# Mutations in a helical minibinder against a SpoOB domain protein

The target was a SpoOB alpha-helical domain-containing protein from Syntrophomonadaceae. Its binding site was a largely hydrophobic helical surface bordered by charged side chains.

Target sequence: MNDEQIVQMLRQARHEWGNHLQVINGYLDLERADDVRSYIRSLAQDLADEVIIFEKTSPRVAFYFYQQLLLARERGIKMSYQDLSVSSIETLEKNQEPLQSVVKAVGSVEDSHVAVAVHQSDQGGIVIYISIDGEPEPTVVSVME

Starting binder sequence: GDDDLLEEALEILDSGDSKDDLLTAAELLYIFHMLQLIDPVKDYIDDDDDDDSTDEAIEIADDIVDDAMDWLQ

Modelled complex:
């Protein structure tokens, strides 16, 4: 991930907060305080889910996973991480994972929350667990090398 | 630490109902999110004298931190 990508990531996050504040102010203008509370609590939950990206990985790895999350959001997919246990991103970056597998697994399902776990295998591969809201079993994807 | 901001926002959401409380919670979340992104940027950026993108990333991070600190006041 290069510095230009980091700048774009920061600008995107700042832009999204501008949008959030507009939604919040709109509900407040309509005196819909319960909707404001629900909206802010949803944002808090999203941020709590994102903490794992920055607590469990090095900065380079963290920015890769955060970029993957932003790219999913551009496709209308609300993605979160349940666990990130990887030491490097070379194999993931080469294959654009977990995004590629998430997009394939989601298809045309709208408003779904997708929870992702990424684990390094002891045997040198990566295993991705994709849990789509409303589906009883996760999709498991192995990425070799 | 920065984790205190998220916890404070959640506490306000649990107990507060006023417009001011809800706005304060939102502002704390914004500050938390921006700091979470900016702290590792400053650790990640290598010394590169000829890279204008590195300088721009640092300036944006500093501007975001300044904006966040102004919001807390």
């Amino acid at each position: 991930m290069n510095d230009e990508q980091i700048v774009q990531m920061l600008r995107q996050a700042r832009h999204e907060w501008g949008n959030h504040l507009q939604v919040i102010n709109g509900y407040l203008d309509l005196e819909r305080a319960d909707d404001v509370r629900s909206y802010i609590r949803s944002l808090a939950q999203d941020l709590a889910d994102e903490v794992i990206i920055f607590e469990k990985t090095s900065p380079r790895v963290a920015f890769y996973f955060y970029q993957q999350l932003l790219l999913a959001r551009e496709r209308g997919i609300k993605m979160s991480y349940q666990d990130l246990s990887v030491s490097s991103i070379e194999t993931l970056e080469k294959n654009q994972e977990p995004l590629q597998s998430v997009v394939k697994a989601v298809g045309s399902v709208e408003d779904s929350h997708v929870a992702v776990a990424v684990h390094q295998s002891d045997q040198g591969g990566i295993v991705i667990y994709i849990s789509i809201d409303g589906e009883p079993e996760p999709t498991v994807v192995s990425v070799m090398e | 630490g920065d984790d205190d901001l998220l916890e404070e926002a959640l506490e306000i959401l649990d107990s507060g109902d006023s417009k001011d409380d809800l706005l304060t919670a939102a502002e704390l979340l914004y500050i938390f999110h921006m700091l979470q992104l900016i702290d590792p940027v400053k650790d990640y950026i290598d010394d590169d004298d000829d890279d204008d993108s590195t300088d721009e990333a640092i300036e944006i991070a500093d501007d975001i931190v300044d904006d966040a600190m102004d919001w807390l006041q």

The binder had 73 residues in three helices. Helix 2 ran across target W17, L47, F54 and F63, helix 1 lay beside target R37 and R41, and helix 3 faced target V7, R11 and R14. Each mutant was compared with the parent sequence, meaning the best design up to that point. No affinities were measured; all structures and outcomes were predictions.

## H33I

H33I, in helix 2, was predicted to diminish binding sharply. The histidine had hydrogen-bonded to target W17, E50 and Y66, whereas isoleucine only retained the packing against W17 and L47. Either the lost bonds or an awkward fit of the β-branched side chain could have been responsible.

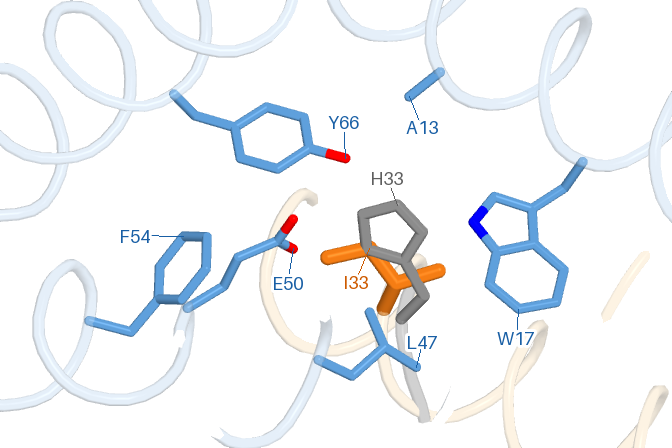
H33I, with the old side chain in gray, the new one in orange and target A13, W17, L47, E50, F54 and Y66 in blue. These views use one predicted model apiece and draw its polar contacts as dashes; a bond that most other predictions lack is treated as absent in the text.

## L13W/E56Y

Combining mutations in helices 1 and 3, L13W/E56Y diminished predicted binding. Tryptophan kept the leucine's contacts with target R37, I40 and R41, but neighboring binder D14 lost its salt bridge to R41. Tyrosine replaced the glutamate's salt bridge to target R11 with a hydrogen bond. Poorer charge pairing was a plausible cause, although neither mutation was tested alone.

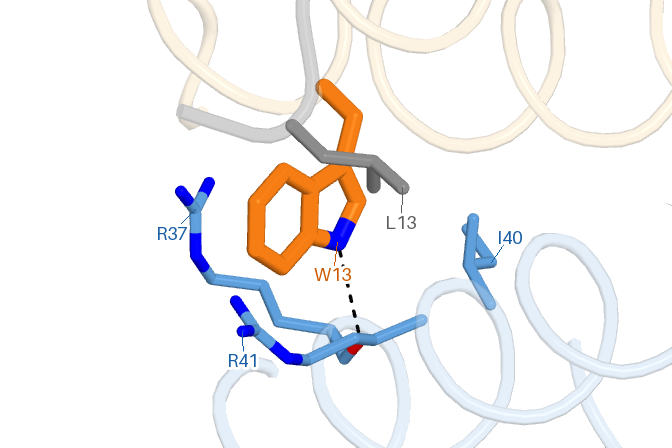
L13W beside target R37, I40 and R41.

## Q36W

Binding was predicted to diminish with Q36W in helix 2. Tryptophan rested against target V51 and F54, as glutamine had, and also reached E50, while binder L6 lost contact with target A48. The large ring may have disturbed the seating of the binder.

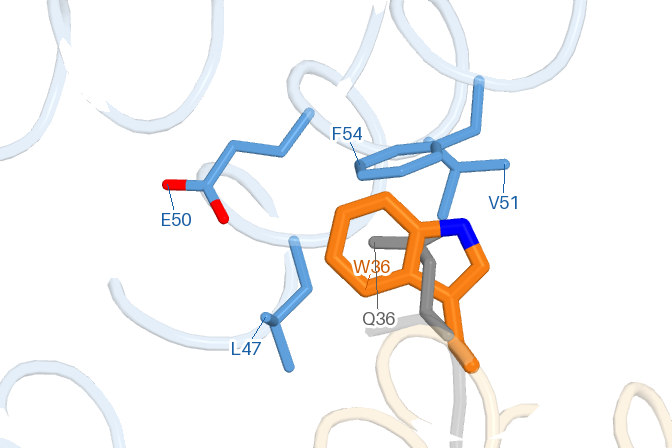
Q36W with target L47, E50, V51 and F54.

## L13Y/L37Y

The double mutant L13Y/L37Y was predicted to diminish binding greatly. In the parent sequence, L13 of helix 1 lay against target I40 and R41, and L37 of helix 2 sat among target L10, F54 and Y66. The mutant could not be placed reliably on the target, so its contacts were unknown. Crowding by a larger, more polar tyrosine was conceivable at either position.

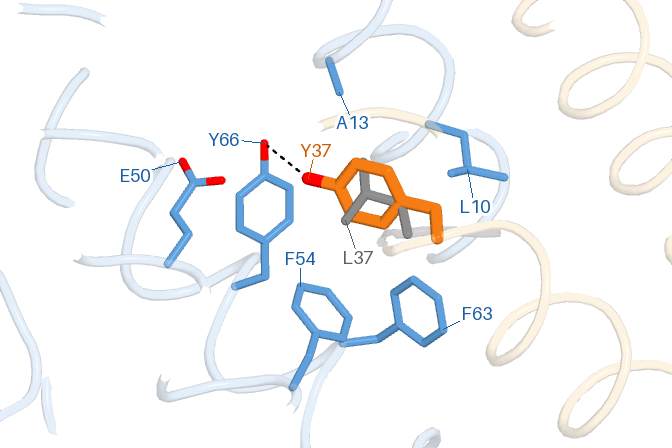
L37Y among target L10, A13, E50, F54, F63 and Y66.

## Q36A

Q36A left predicted binding about the same and was not retained. Alanine still touched target V51 but no longer reached F54. Together with Q36W, this suggested that the glutamine contributed little and that its position tolerated trimming better than enlargement.

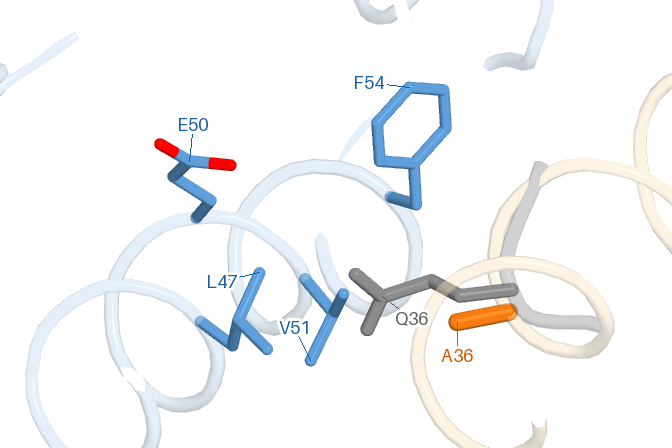
Q36A near target L47, E50, V51 and F54.

## L6F/Y30I

Little change in binding was predicted for L6F/Y30I. In helix 1, phenylalanine kept the leucine's contact with target A44 but lost A48. In helix 2, isoleucine preserved the tyrosine's packing against target W17 and added L21. These hydrophobic exchanges were apparently harmless or offset each other, and the parent sequence stood.

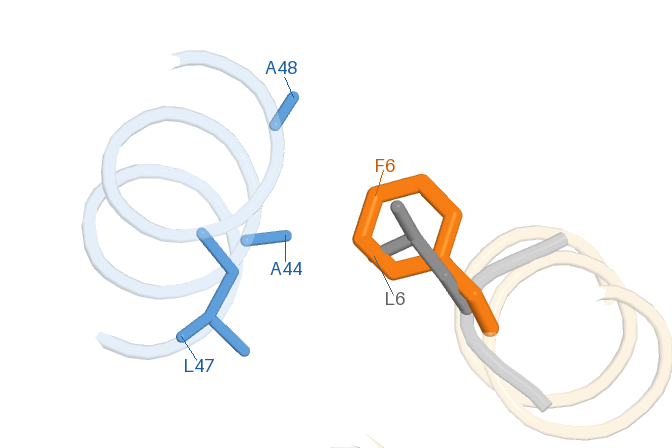
L6F facing target A44, L47 and A48.

## A25R/W71M

A25R/W71M was predicted to diminish binding. The helix 2 alanine had only grazed target I40, and arginine found no stable partner. In helix 3, methionine scarcely reached target L21, against which tryptophan had packed. Binder K19 gained a salt bridge to target E31, but the backbone hydrogen bonds from binder L13 and G16 to target R37 disappeared. The losses probably outweighed the gain.

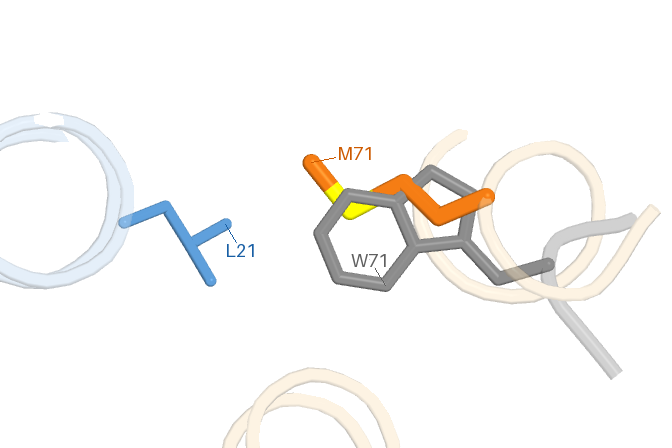
W71M next to target L21.

## A57L

A57L, in helix 3, was predicted to boost binding. Alanine had made only glancing contact with target V7 and L10, whereas leucine packed against target I6 and V7. The longer side chain probably covered this hydrophobic patch more fully, even though binder I60 lost contact with V7. This mutant became the parent sequence.

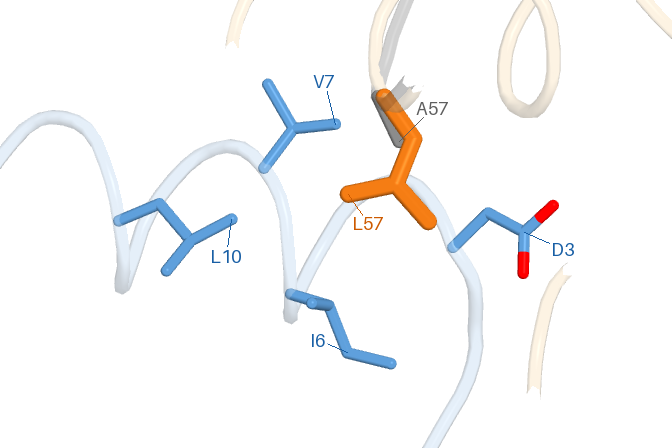
A57L with target D3, I6, V7 and L10.

## L23N/L29E

Two helix 2 mutations, L23N/L29E, severely diminished predicted binding. Asparagine largely gave up the leucine's contact with target L28. Binder L29 had nestled among target W17, L43, A44 and L47; glutamate touched I40 but lost L43 and L47. Burying a charge among nonpolar residues was probably costly, although its effect could not be separated from that of L23N.

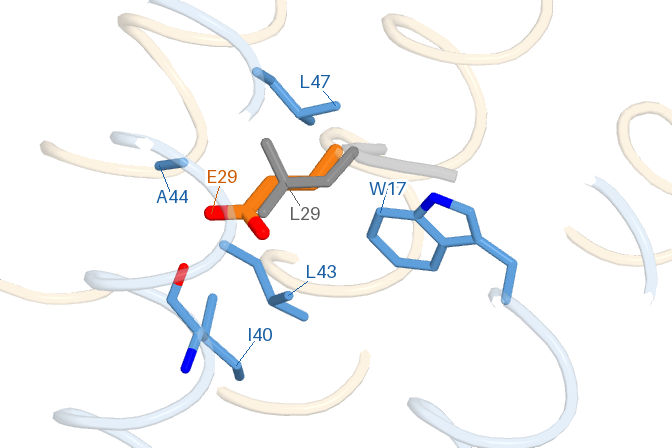
L29E among target W17, I40, L43, A44 and L47.

## H33N

With H33N, binding was predicted to stay roughly level, and histidine was kept. Asparagine maintained the hydrogen bond to target W17 and the contact with L47, but not the bonds to E50 and Y66. Those two bonds therefore seemed dispensable, and their loss was unlikely to explain H33I.

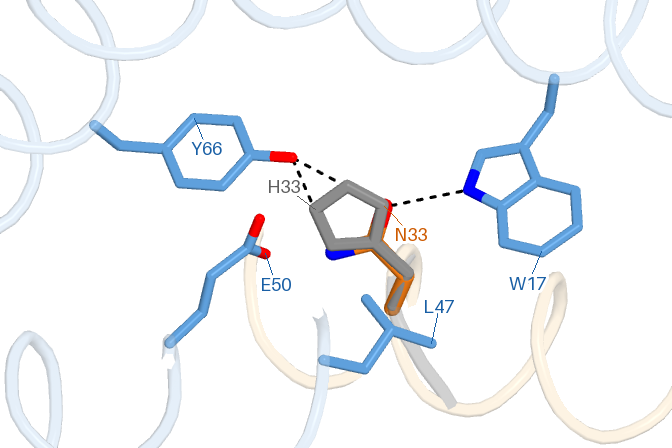
H33N beside target W17, L47, E50 and Y66.

## P40F

The helix 2 mutation P40F was predicted to diminish binding. Phenylalanine kept the proline's contacts with target F54, P59 and F63 and added M9 and A62. However, binder V41 lost target F63, and binder D43 lost target P59. The ring may have gained its contacts by displacing its neighbors.

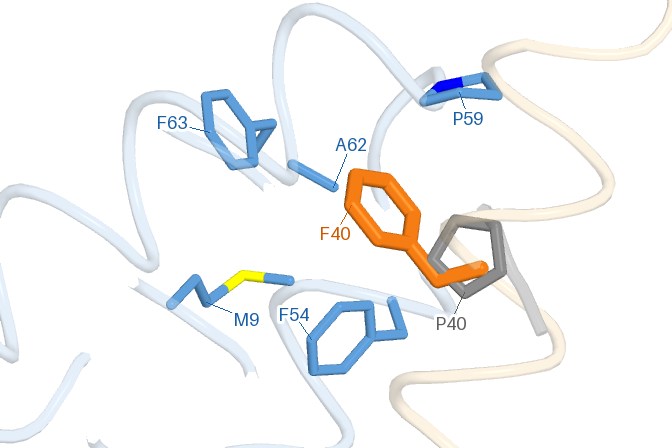
P40F among target M9, F54, P59, A62 and F63.

## V41A/I60L

A boost in binding was predicted for V41A/I60L. In helix 2, alanine touched target L10 and F63, where valine had touched only F63. In helix 3, leucine kept the isoleucine's contact with target L10 but lost R11. Binder Y30, M34 and Y44 gained contacts with target R14, L10 and P59, respectively, while binder H33 lost its bond to target E50. Removing two β-branched side chains may have let the helices settle more closely. Neither mutation could be credited alone, and both joined A57L in the parent sequence.

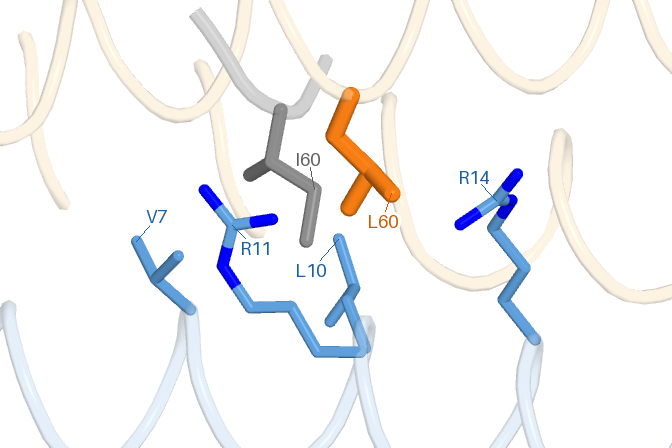
I60L facing target V7, L10, R11 and R14.

## L6Y/H33A

L6Y/H33A made little difference to predicted binding and was not carried forward. Tyrosine lost the leucine's contact with target A48 but hydrogen-bonded to the backbone of A44. Alanine touched target W17 and L47 without the histidine's hydrogen bonds. Unless tyrosine or the altered parent sequence compensated, these bonds were unnecessary, which pointed to shape as the problem in H33I.

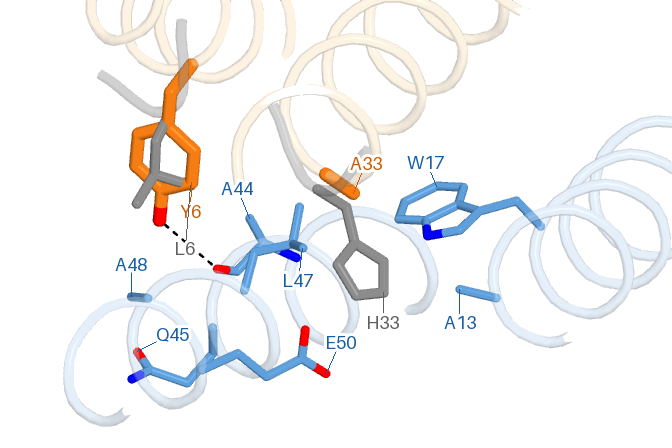
H33A and L6Y with target A13, W17, A44, Q45, L47, A48 and E50.

## S53T/L60W

In helix 3, S53T/L60W was predicted to diminish binding. Threonine, like serine, merely brushed the target. Tryptophan kept the leucine's contact with target L10 and extended to R14, but binder M34 lost target L10 and binder E56 lost target V7. The bulky ring may have upset nearby packing, though a role for S53T could not be excluded.

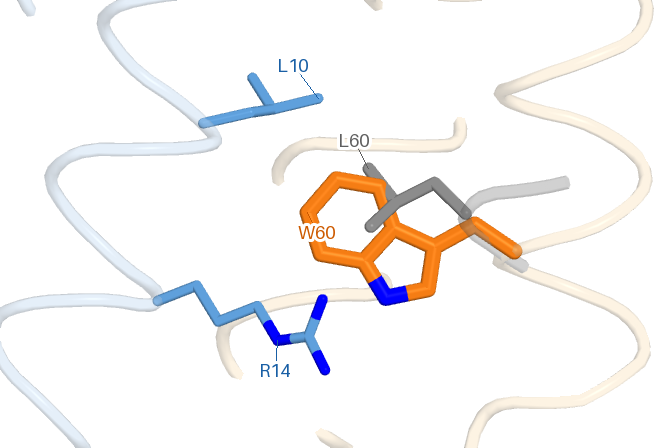
L60W near target L10 and R14, with the old binder superimposed on the new pose.

## D50P/E59P

Predicted binding diminished with D50P/E59P. Binder D50, in a loop, had touched target D3 despite their like charges, and E59 in helix 3 had lightly contacted target R11. Neither proline made a lasting contact. These small changes did not readily explain the result; proline may have strained the loop or disrupted the helix.

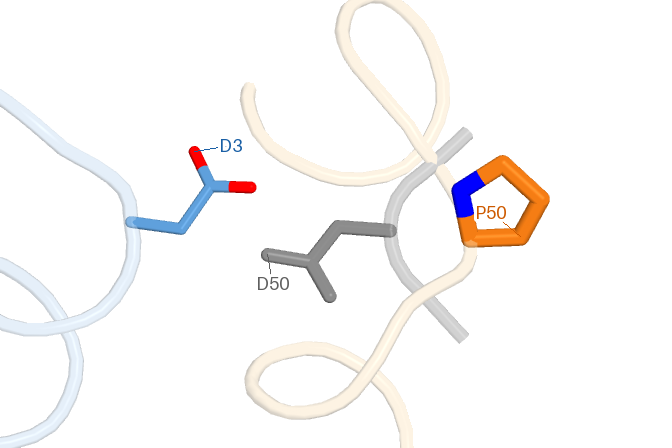
D50P near target D3.

## D63K

The helix 3 charge reversal D63K was predicted to leave binding essentially unchanged. Lysine lay against target R14, as aspartate had, but brought a positive charge close to target R11. Any repulsion was apparently small or offset, and the parent sequence was kept.

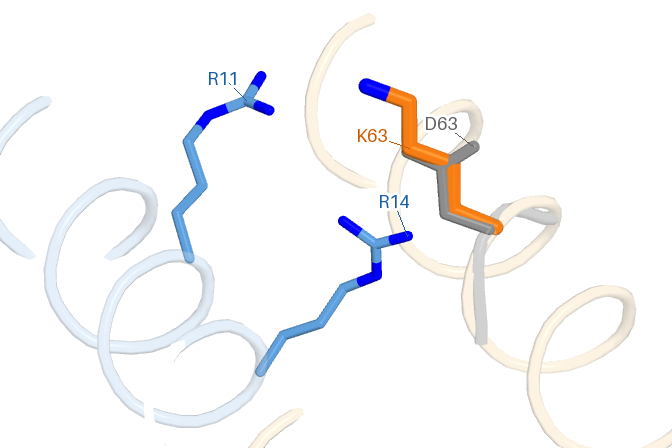
D63K beside target R11 and R14.

## V41A/A57L/I60L and the preferences of the target

The best design carried V41A/A57L/I60L, which together were predicted to boost binding greatly over the starting sequence. Its interface was modelled with confidence.

Final binder sequence: GDDDLLEEALEILDSGDSKDDLLTAAELLYIFHMLQLIDPAKDYIDDDDDDDSTDELIELADDIVDDAMDWLQ

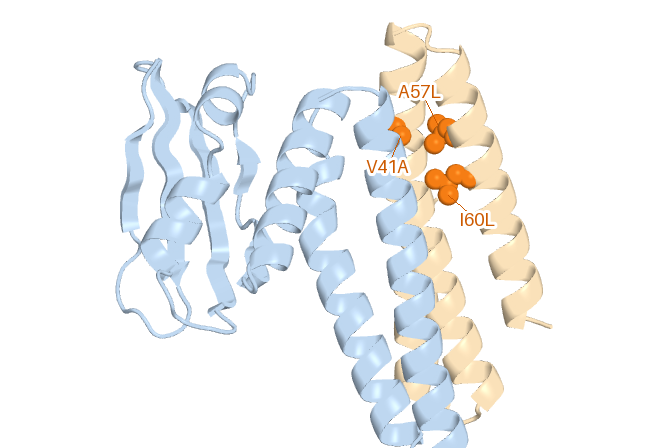
The final complex, with the target in pale blue, the binder in pale orange and the mutated side chains as orange spheres.

The predictions favored a hydrophobic face on helix 2 as the core of the interface. Binder L29 sat among target W17, I40, L43, A44 and L47, while binder L37, P40 and A41 covered the patch formed by target L10, F54 and F63. Binder L22 and L23 extended this face at one end and Y44 at the other. Around it, acidic binder residues paired with target arginines: D14 with R41, D17 with R37, E56 with R11 and D67 with R14.

The predicted gains came from aliphatic adjustments near target I6, V7 and L10: leucine at binder position 57, and alanine at 41 combined with leucine at 60. L57 no longer made steady target contact in the final model, so its role there was uncertain. Position 33 accepted histidine, asparagine or, alongside L6Y, alanine, but not isoleucine. Position 36 accepted glutamine or alanine.

The predictions disfavored large aromatic rings at binder positions 36 and 40, despite the contacts they added. With less certainty, because the mutations came in pairs, they also disfavored aromatics at 13, 37, 56 and 60, polar replacements for L23 and L29, prolines at 50 and 59, and A25R with W71M. Overall, they favored nonpolar side chains sized to the available space, with the surrounding salt bridges left intact.